Interviewer: What surface does this binder cover?

Designer: A mostly helical face of an archaeal protein containing a microcin J25-processing McjB C-terminal domain, where exposed hydrophobic side chains lie among charged ones. Every structure and binding effect here is a computed estimate, not a measurement.

Interviewer: The target's sequence is: MPKGDCYKANGRIVMKKMSASDAKNWILCHGVGILQTDGKPFGHAWVENGSRCIDKSNDQDINLPKKLYYQLGNFPVKGYKIYKYTPEQTGLAMVRNKHWGPWDLKPPR

The starting 80-residue minibinder is: VSAFERRPGKTPEARREFRREWREENPVAAAVLANPDDDDWIEFLMEVAAEKGLEEAEKLYRVFLRFRREVAREEAEARQ

Structure prediction before any mutation:
């Protein structure tokens, strides 16, 4: 999975909501999951909107209940926090760090 | 600018006038903000941060965010 793609793709979703009346319900998440194919931890980004997770990494159009999404990606991994950002925080973090993410998350190599 | 307090616009008309005046004074930034693709203005601000520093970029970010929110609010009110 391309490292920069998930952060940019899902950051864009949240940024499009910064002016919406329900902006506070759109949360960008950075966390670590476990890949089913090789059992290795990986850093990832996704969007939470209420009880659903949205993920447009790699041109996917995932929209799943949060419990199922977390189960499929093995989120969370012990020892790794999930960092959450509002739309306003997302834009500021992008500007401050000069890249699409990750920012607070220090993903496994 | 921790001690600096920004004064919010009190009426929609005052906010619109301030935005118009600001855009006249800042034509390049205004053109970027008018683009509906949020990637362009974020990338612009990343470049400002690299070239002019984080303080200037964050100042512009807050102006862009305020203007987008004000316009969205006014458009929603107009639909009522």
């Amino acid at each position: 999975m391309p490292k920069g793609d998930c952060y940019k793709a899902n950051g864009r979703i949240v940024m499009k909501k910064m002016s919406a009346s329900d902006a506070k319900n759109w949360i960008l998440c950075h966390g670590v999951g476990i890949l089913q194919t090789d059992g290795k931890p990986f850093g990832h980004a996704w969007v939470e909107n209420g009880s659903r997770c949205i993920d447009k990494s790699n041109d996917q159009d995932i929209n799943l209940p949060k419990k199922l999404y977390y189960q499929l990606g093995n989120f969370p991994v012990k020892g790794y926090k999930i960092y959450k950002y509002t739309p306003e925080q997302t834009g500021l973090a992008m500007v401050r760090n000069k890249h699409w993410g990750p920012w607070d998350l220090k993903p496994p190599r | 600018v921790s001690a600096f307090e920004r004064r919010p616009g009190k009426t929609p008309e005052a906010r619109r006038e301030f935005r118009r005046e600001w855009r006249e004074e800042n034509p390049v930034a205004a053109a970027v903000l008018a683009n509906p693709d949020d990637d362009d203005w974020i990338e612009f601000l990343m470049e400002v941060a690299a070239e002019k520093g984080l303080e200037e970029a964050e100042k512009l970010y807050r102006v862009f965010l305020r203007f987008r929110r004000e316009v969205a609010r006014e458009e929603a009110e107009a639909r009522q």

How do we keep the two apart?

Designer: Residues we discuss from 37 to 79 are the binder's, and the rest are the target's. The binder docks with its third and fourth helices. Each mutant is built on and compared with the reference, the best design so far.

Interviewer: Take tryptophan in place of Met46, which sits in helix three against target Met94, Lys98, His99 and Trp100. Does it gain or lose predicted affinity?

Designer: It gains, and becomes the reference. Tryptophan keeps those neighbours and hydrogen-bonds to the Met94 backbone, presumably through its ring NH, which methionine lacks.

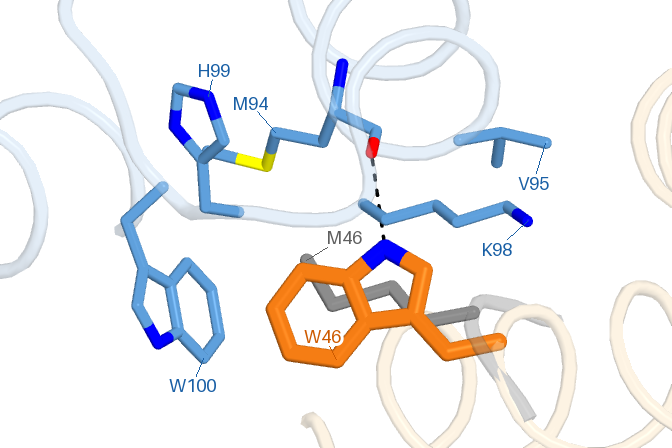
Tryptophan in place of Met46 near Met94 and Trp100, with the old side chain gray, the new one orange and target residues blue. Only one of the repeated predictions is pictured each time, with dashes for its possible hydrogen bonds; the text follows the consensus of the predictions, so the two can differ.

Interviewer: In helix four, Glu58 salt-bridges target Arg96, while Tyr61 lies on Gly91 and Leu92 and hydrogen-bonds to the Glu88 backbone. Do glutamine in place of Glu58 and leucine in place of Tyr61 make a better binder?

Designer: No, a far worse one by prediction, with no reliable docking. Losing the charge, the ring or both could be responsible.

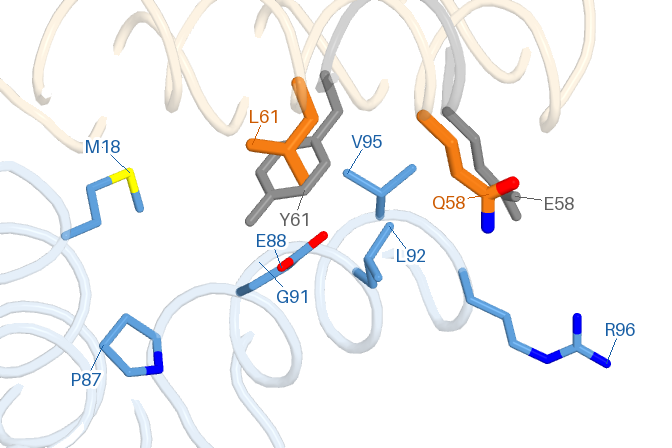
Glutamine in place of Glu58 and leucine in place of Tyr61, near Glu88, Leu92 and Arg96.

Interviewer: Would leucine in place of Ile42, which touches target Met15, Met94 and Trp100, tighten or loosen the modelled grip?

Designer: Neither, likely, so isoleucine stays. Leucine misses Met15 but keeps the other two, which seems sufficient.

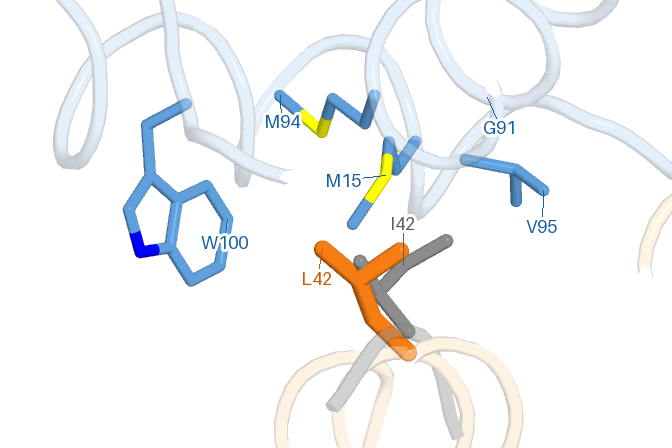
Leucine in place of Ile42, near Met15, Met94 and Trp100.

Interviewer: Now phenylalanine in place of Trp46, with its backbone bond, plus aspartate in place of Arg62, which pairs with target Glu88 near Arg96. Is predicted binding stronger or weaker?

Designer: Much weaker, and the binder's placement becomes uncertain. Phenylalanine cannot donate that bond and aspartate could repel Glu88, but this mutant cannot separate the effects.

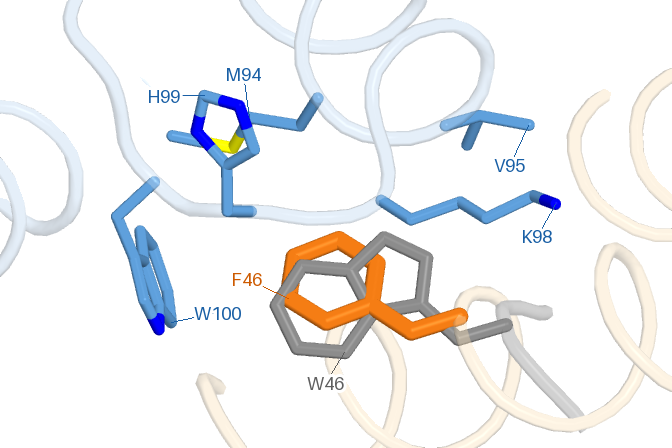
Phenylalanine in place of Trp46, near Met94, His99 and Trp100.

Interviewer: Arg79, at the end of helix four, has no lasting target contact. Does alanine in its place strengthen or weaken the computed complex?

Designer: It does neither, and isn't kept. Alanine makes no lasting contact either, so the position probably lies outside the interface.

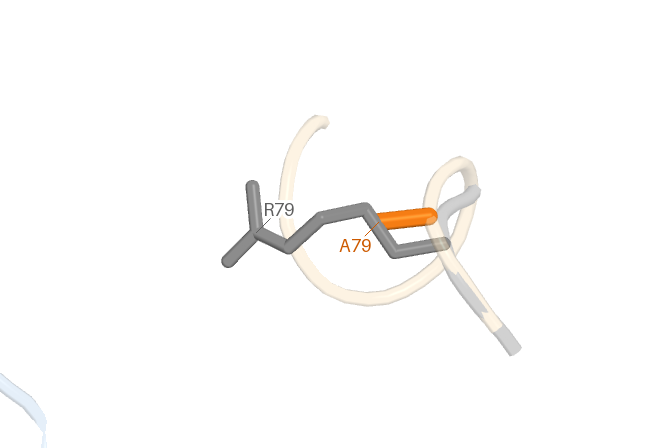
Alanine in place of Arg79, with no target residue close enough to draw.

Interviewer: Would phenylalanine in place of Trp46 alone, in the site by target Met94, help or hurt the predicted interaction?

Designer: Hurt, badly. Again no dependable pose emerges, so this substitution is damaging even with Arg62 intact. An aromatic ring alone apparently isn't enough.

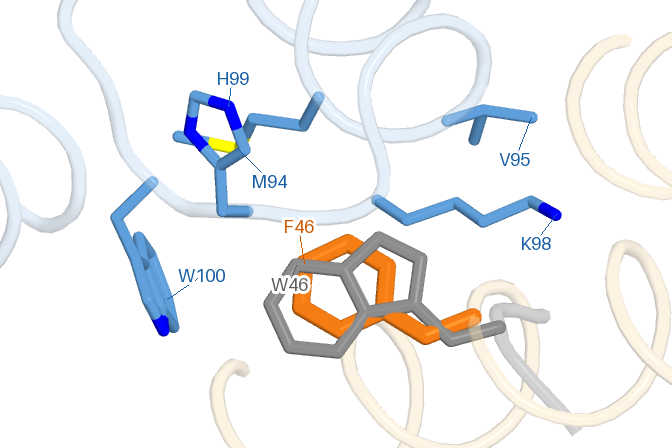
Phenylalanine in place of Trp46, beside Met94 and Lys98.

Interviewer: Leu65, in helix four, rests on target Met18 and Glu88. With phenylalanine in its place, does predicted affinity rise or fall?

Designer: It rises, giving a new reference. The larger ring probably covers the same neighbours more fully. Tyr61 gains a hydrogen bond to the Pro87 backbone and Arg68 reaches Met18, although Arg69 loses its salt bridge to Glu88.

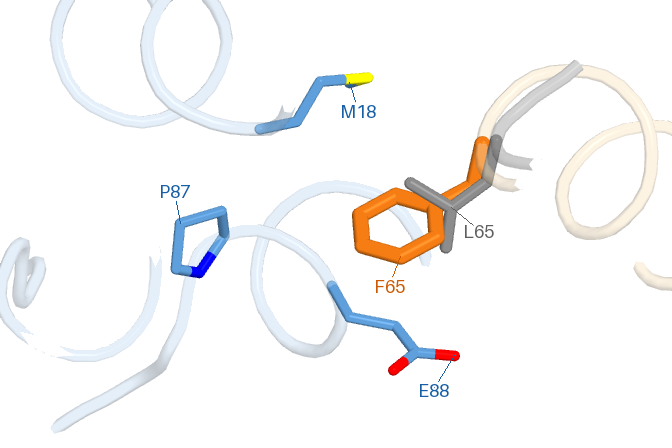
Phenylalanine in place of Leu65, near Met18, Pro87 and Glu88.

Interviewer: Glu43, in helix three, now only grazes target Trp100. Does aspartate in its place make a better binder?

Designer: Yes, in the prediction, and it carries forward. Aspartate has no persistent target contact, so the gain is hard to explain. It may be indirect, since Ile42 picks up Val95 and Phe64 picks up Met18.

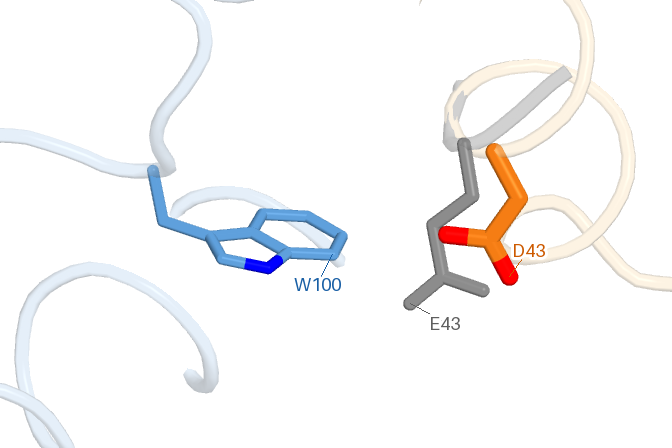
Aspartate in place of Glu43, near Trp100.

Interviewer: Phe65 now touches target Met18, Pro87 and Glu88. Would putting leucine back in its place tighten or loosen the grip?

Designer: Loosen it greatly, as modelled, so phenylalanine stays. Leucine doesn't reach Pro87, and Tyr61 loses its bond there, suggesting that this patch suits the larger side chain.

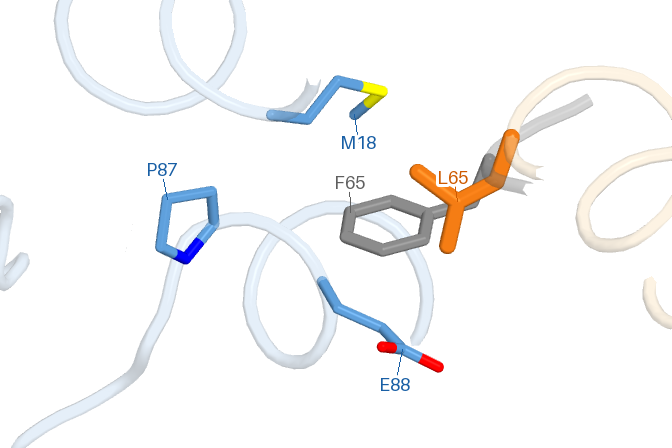
Leucine in place of Phe65, near Met18, Pro87 and Glu88.

Interviewer: What about valine in place of Leu54, which leans on target Arg96 and Lys98 from helix four: stronger or weaker?

Designer: About equal in predicted binding, so the reference stands. Valine keeps Arg96 and drops Lys98, a contact that seems dispensable.

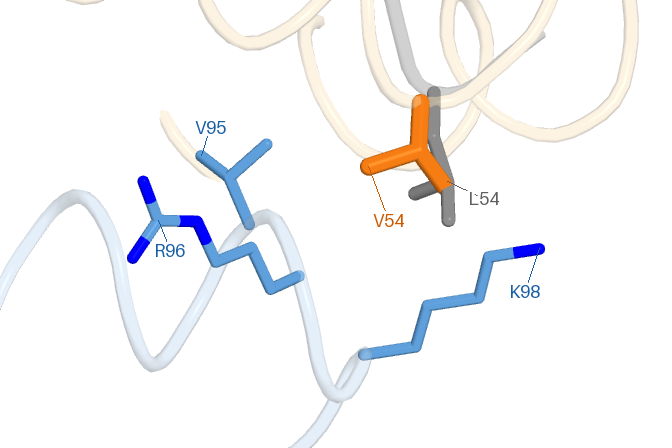
Valine in place of Leu54, near Val95, Arg96 and Lys98.

Interviewer: Ile42 currently touches target Met94, Val95 and Trp100. Does leucine in its place strengthen or weaken this version of the complex?

Designer: Neither is predicted, and isoleucine remains. Leucine gives up Val95 but holds Met94 and Trp100, which either hydrophobic shape can apparently cover.

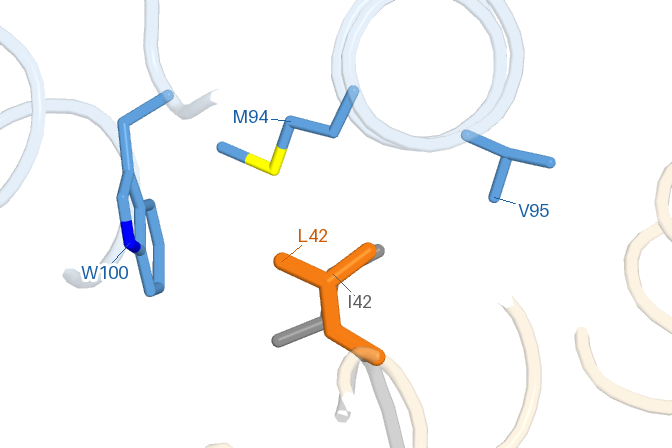
Leucine in place of Ile42, near Met94, Val95 and Trp100.

Interviewer: Would asparagine in place of Trp46, by target Met94, together with lysine in place of Phe65, by Met18, help or hurt?

Designer: They hurt the modelled interaction severely. The binder shifts, and neither new residue keeps a stable contact. Stripping two large hydrophobic surfaces is the likely cause, though their shares are unknown.

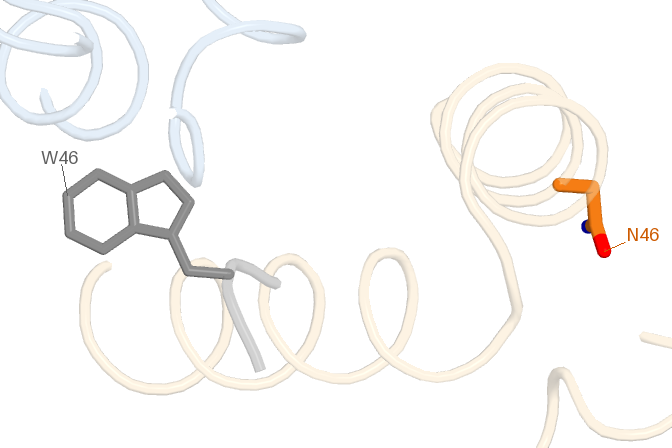
Asparagine in place of Trp46, with the old binder laid onto the new pose and no target residue close enough to draw.

Interviewer: Asp39, early in helix three, salt-bridges target Arg12 and touches Trp100. Does tyrosine in its place gain or lose affinity?

Designer: It loses predicted affinity. Tyrosine hydrogen-bonds to Lys8 and lies against Arg12 and Trp100, but the salt bridge goes, as does Tyr61's bond to the Glu88 backbone. The new contacts apparently don't compensate.

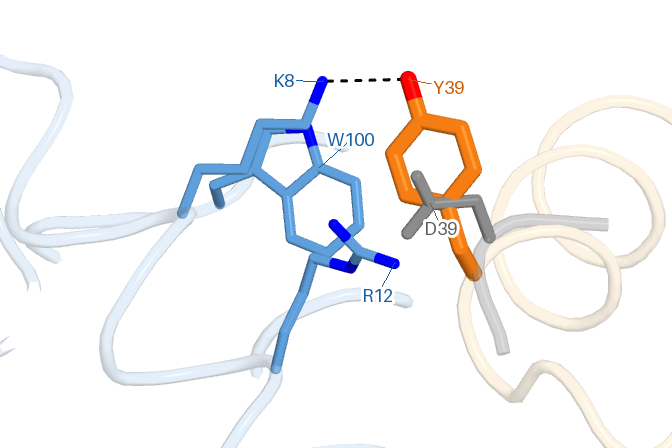
Tyrosine in place of Asp39, near Lys8, Arg12 and Trp100.

Interviewer: Try leucine in place of that same Asp39, plus glutamate in place of Asp38, which touches target Lys16. A better binder?

Designer: Yes, by prediction, and this mutant becomes the reference. Leu39 contacts Lys8, Arg12, Met94 and Trp100, Glu38 reaches Met15 and Met18, and the binder's loop residue Asp37 takes over the Arg12 salt bridge. Adding packing while retaining a charge pair may explain it, but neither substitution can be credited alone.

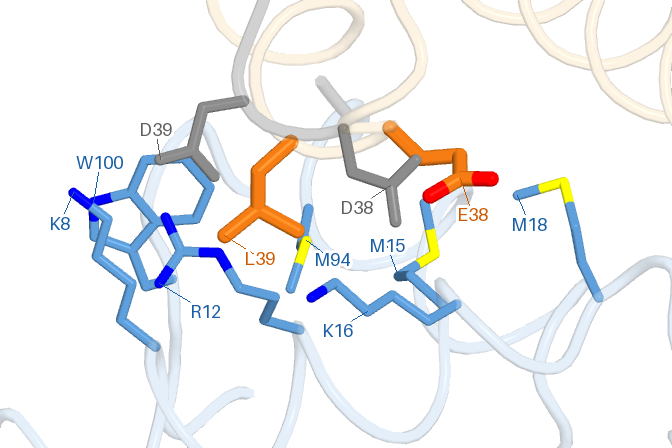
Leucine in place of Asp39 and glutamate in place of Asp38, near Arg12, Met15, Met18 and Trp100.

Interviewer: Tyr61 now lies against target Met15, Gly91 and Leu92. Would isoleucine in its place tighten or loosen the computed grip?

Designer: Loosen it sharply. Isoleucine keeps Gly91 and Leu92 but misses Met15, and the Asp37 salt bridge disappears. Tyrosine's long, flat ring probably spans this surface better.

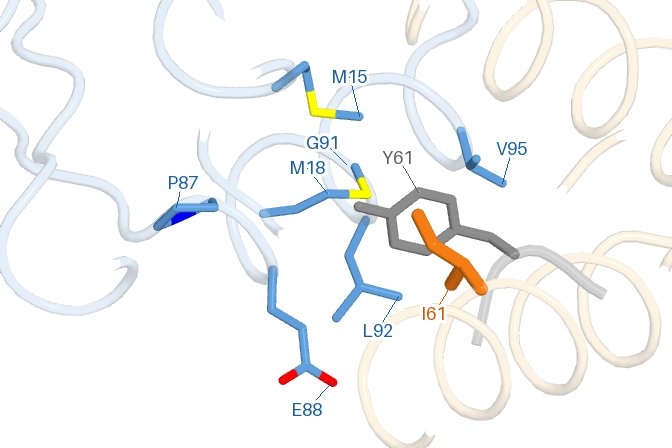
Isoleucine in place of Tyr61, near Met15, Gly91 and Leu92.

Interviewer: With tyrosine in place of Trp46, bonded to target Met94, and alanine in place of Tyr61, over Gly91, is binding stronger or weaker?

Designer: It is expected to be far weaker, with no trustworthy pose. Both side chains shrink, and either loss of coverage might be responsible.

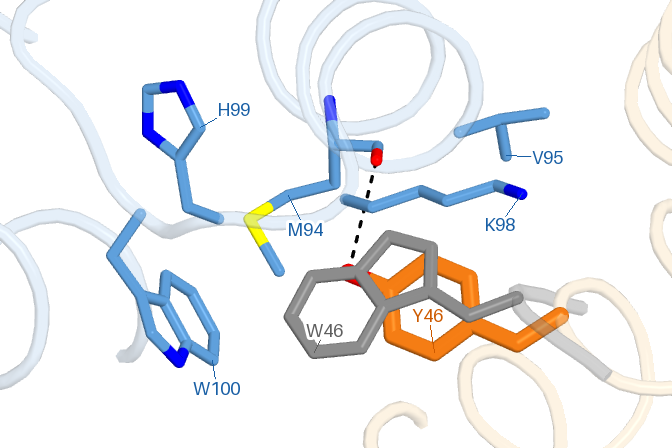
Tyrosine in place of Trp46, near Met94, His99 and Trp100.

Interviewer: Does glutamate in place of Ile42, amid target Met15, Met94 and Trp100, strengthen or weaken the predicted complex?

Designer: It weakens it drastically, leaving no convincing docking. Unlike leucine, glutamate would bury a charge among hydrophobic neighbours, which is probably costly.

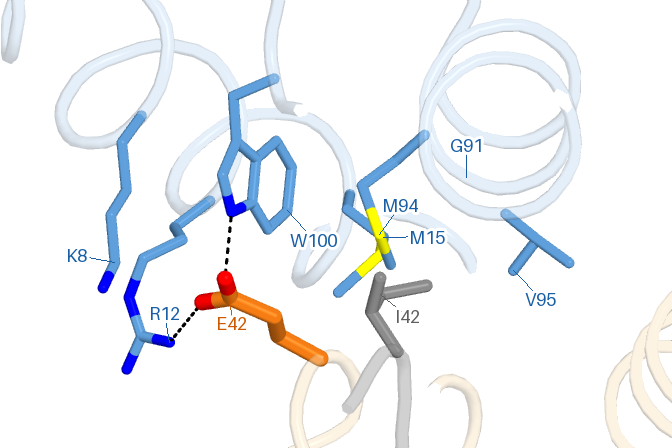
Glutamate in place of Ile42, near Met15, Met94 and Trp100.

Interviewer: Arg68, in helix four, rests against target Met18. Would glycine in its place help or hurt?

Designer: Hurt, by a wide predicted margin. Glycine merely brushes Ser19, while Glu38 loses both methionines and Asp37 its salt bridge. Arginine's long stem probably helps cover Met18, and glycine may also destabilize the helix.

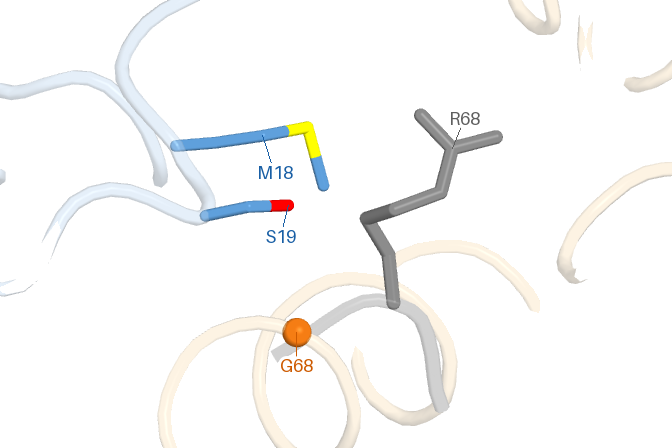
Glycine in place of Arg68, near Met18 and Ser19.

Interviewer: In the current reference, Trp46 bonds to the target's Met94 backbone and touches Lys98, His99 and Trp100. Does phenylalanine in its place gain or lose affinity?

Designer: It loses a great deal of predicted affinity. This time the binder docks and keeps those three neighbours, but the Met94 bond is missing, suggesting that it is an important part of tryptophan's contribution.

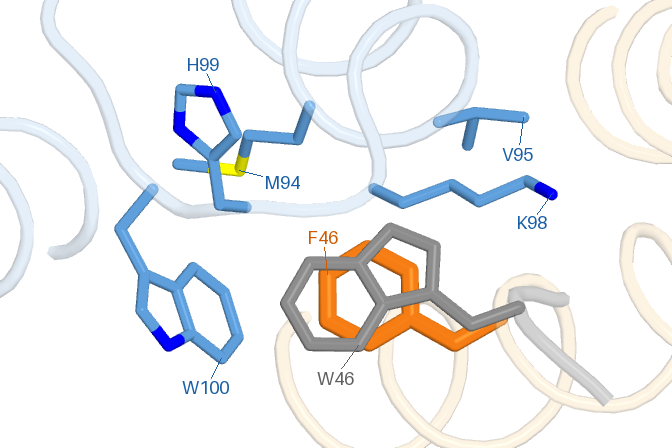
Phenylalanine in place of Trp46, near Met94, Lys98, His99 and Trp100.

Interviewer: Which design is best overall?

Designer: The one carrying Glu38, Leu39, Asp43, Trp46 and Phe65. It is predicted to bind far better than the start, with a confidently modelled interface. Its sequence is: VSAFERRPGKTPEARREFRREWREENPVAAAVLANPDELDWIDFLWEVAAEKGLEEAEKLYRVFFRFRREVAREEAEARQ

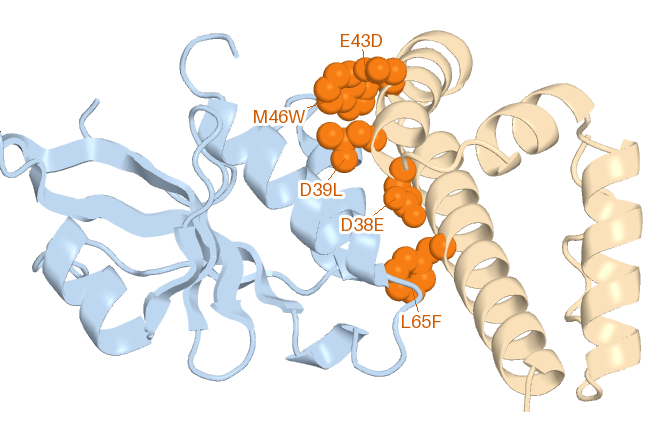
The final complex, target pale blue and binder pale orange, with side chains that differ from the start as orange spheres.

Interviewer: So what does this target want from a binder?

Designer: The predictions favor tryptophan at binder position 46, bonded to the target's Met94 backbone, tyrosine at 61 across Gly91 and Leu92, and phenylalanine at 65 against Met18, with Arg68 alongside. Position 42 needs a hydrophobic side chain, either isoleucine or leucine. Glu38 and Leu39 are favored as a pair, and aspartate at 43 for unclear reasons. Around this core, Asp37 and Glu58 pair with target Arg12 and Arg96, though neither is tested alone. Positions 54 and 79 tolerate smaller residues. The predictions argue against shrinking the aromatics at 46, 61 and 65, and against glutamate at 42, tyrosine at 39 or glycine at 68.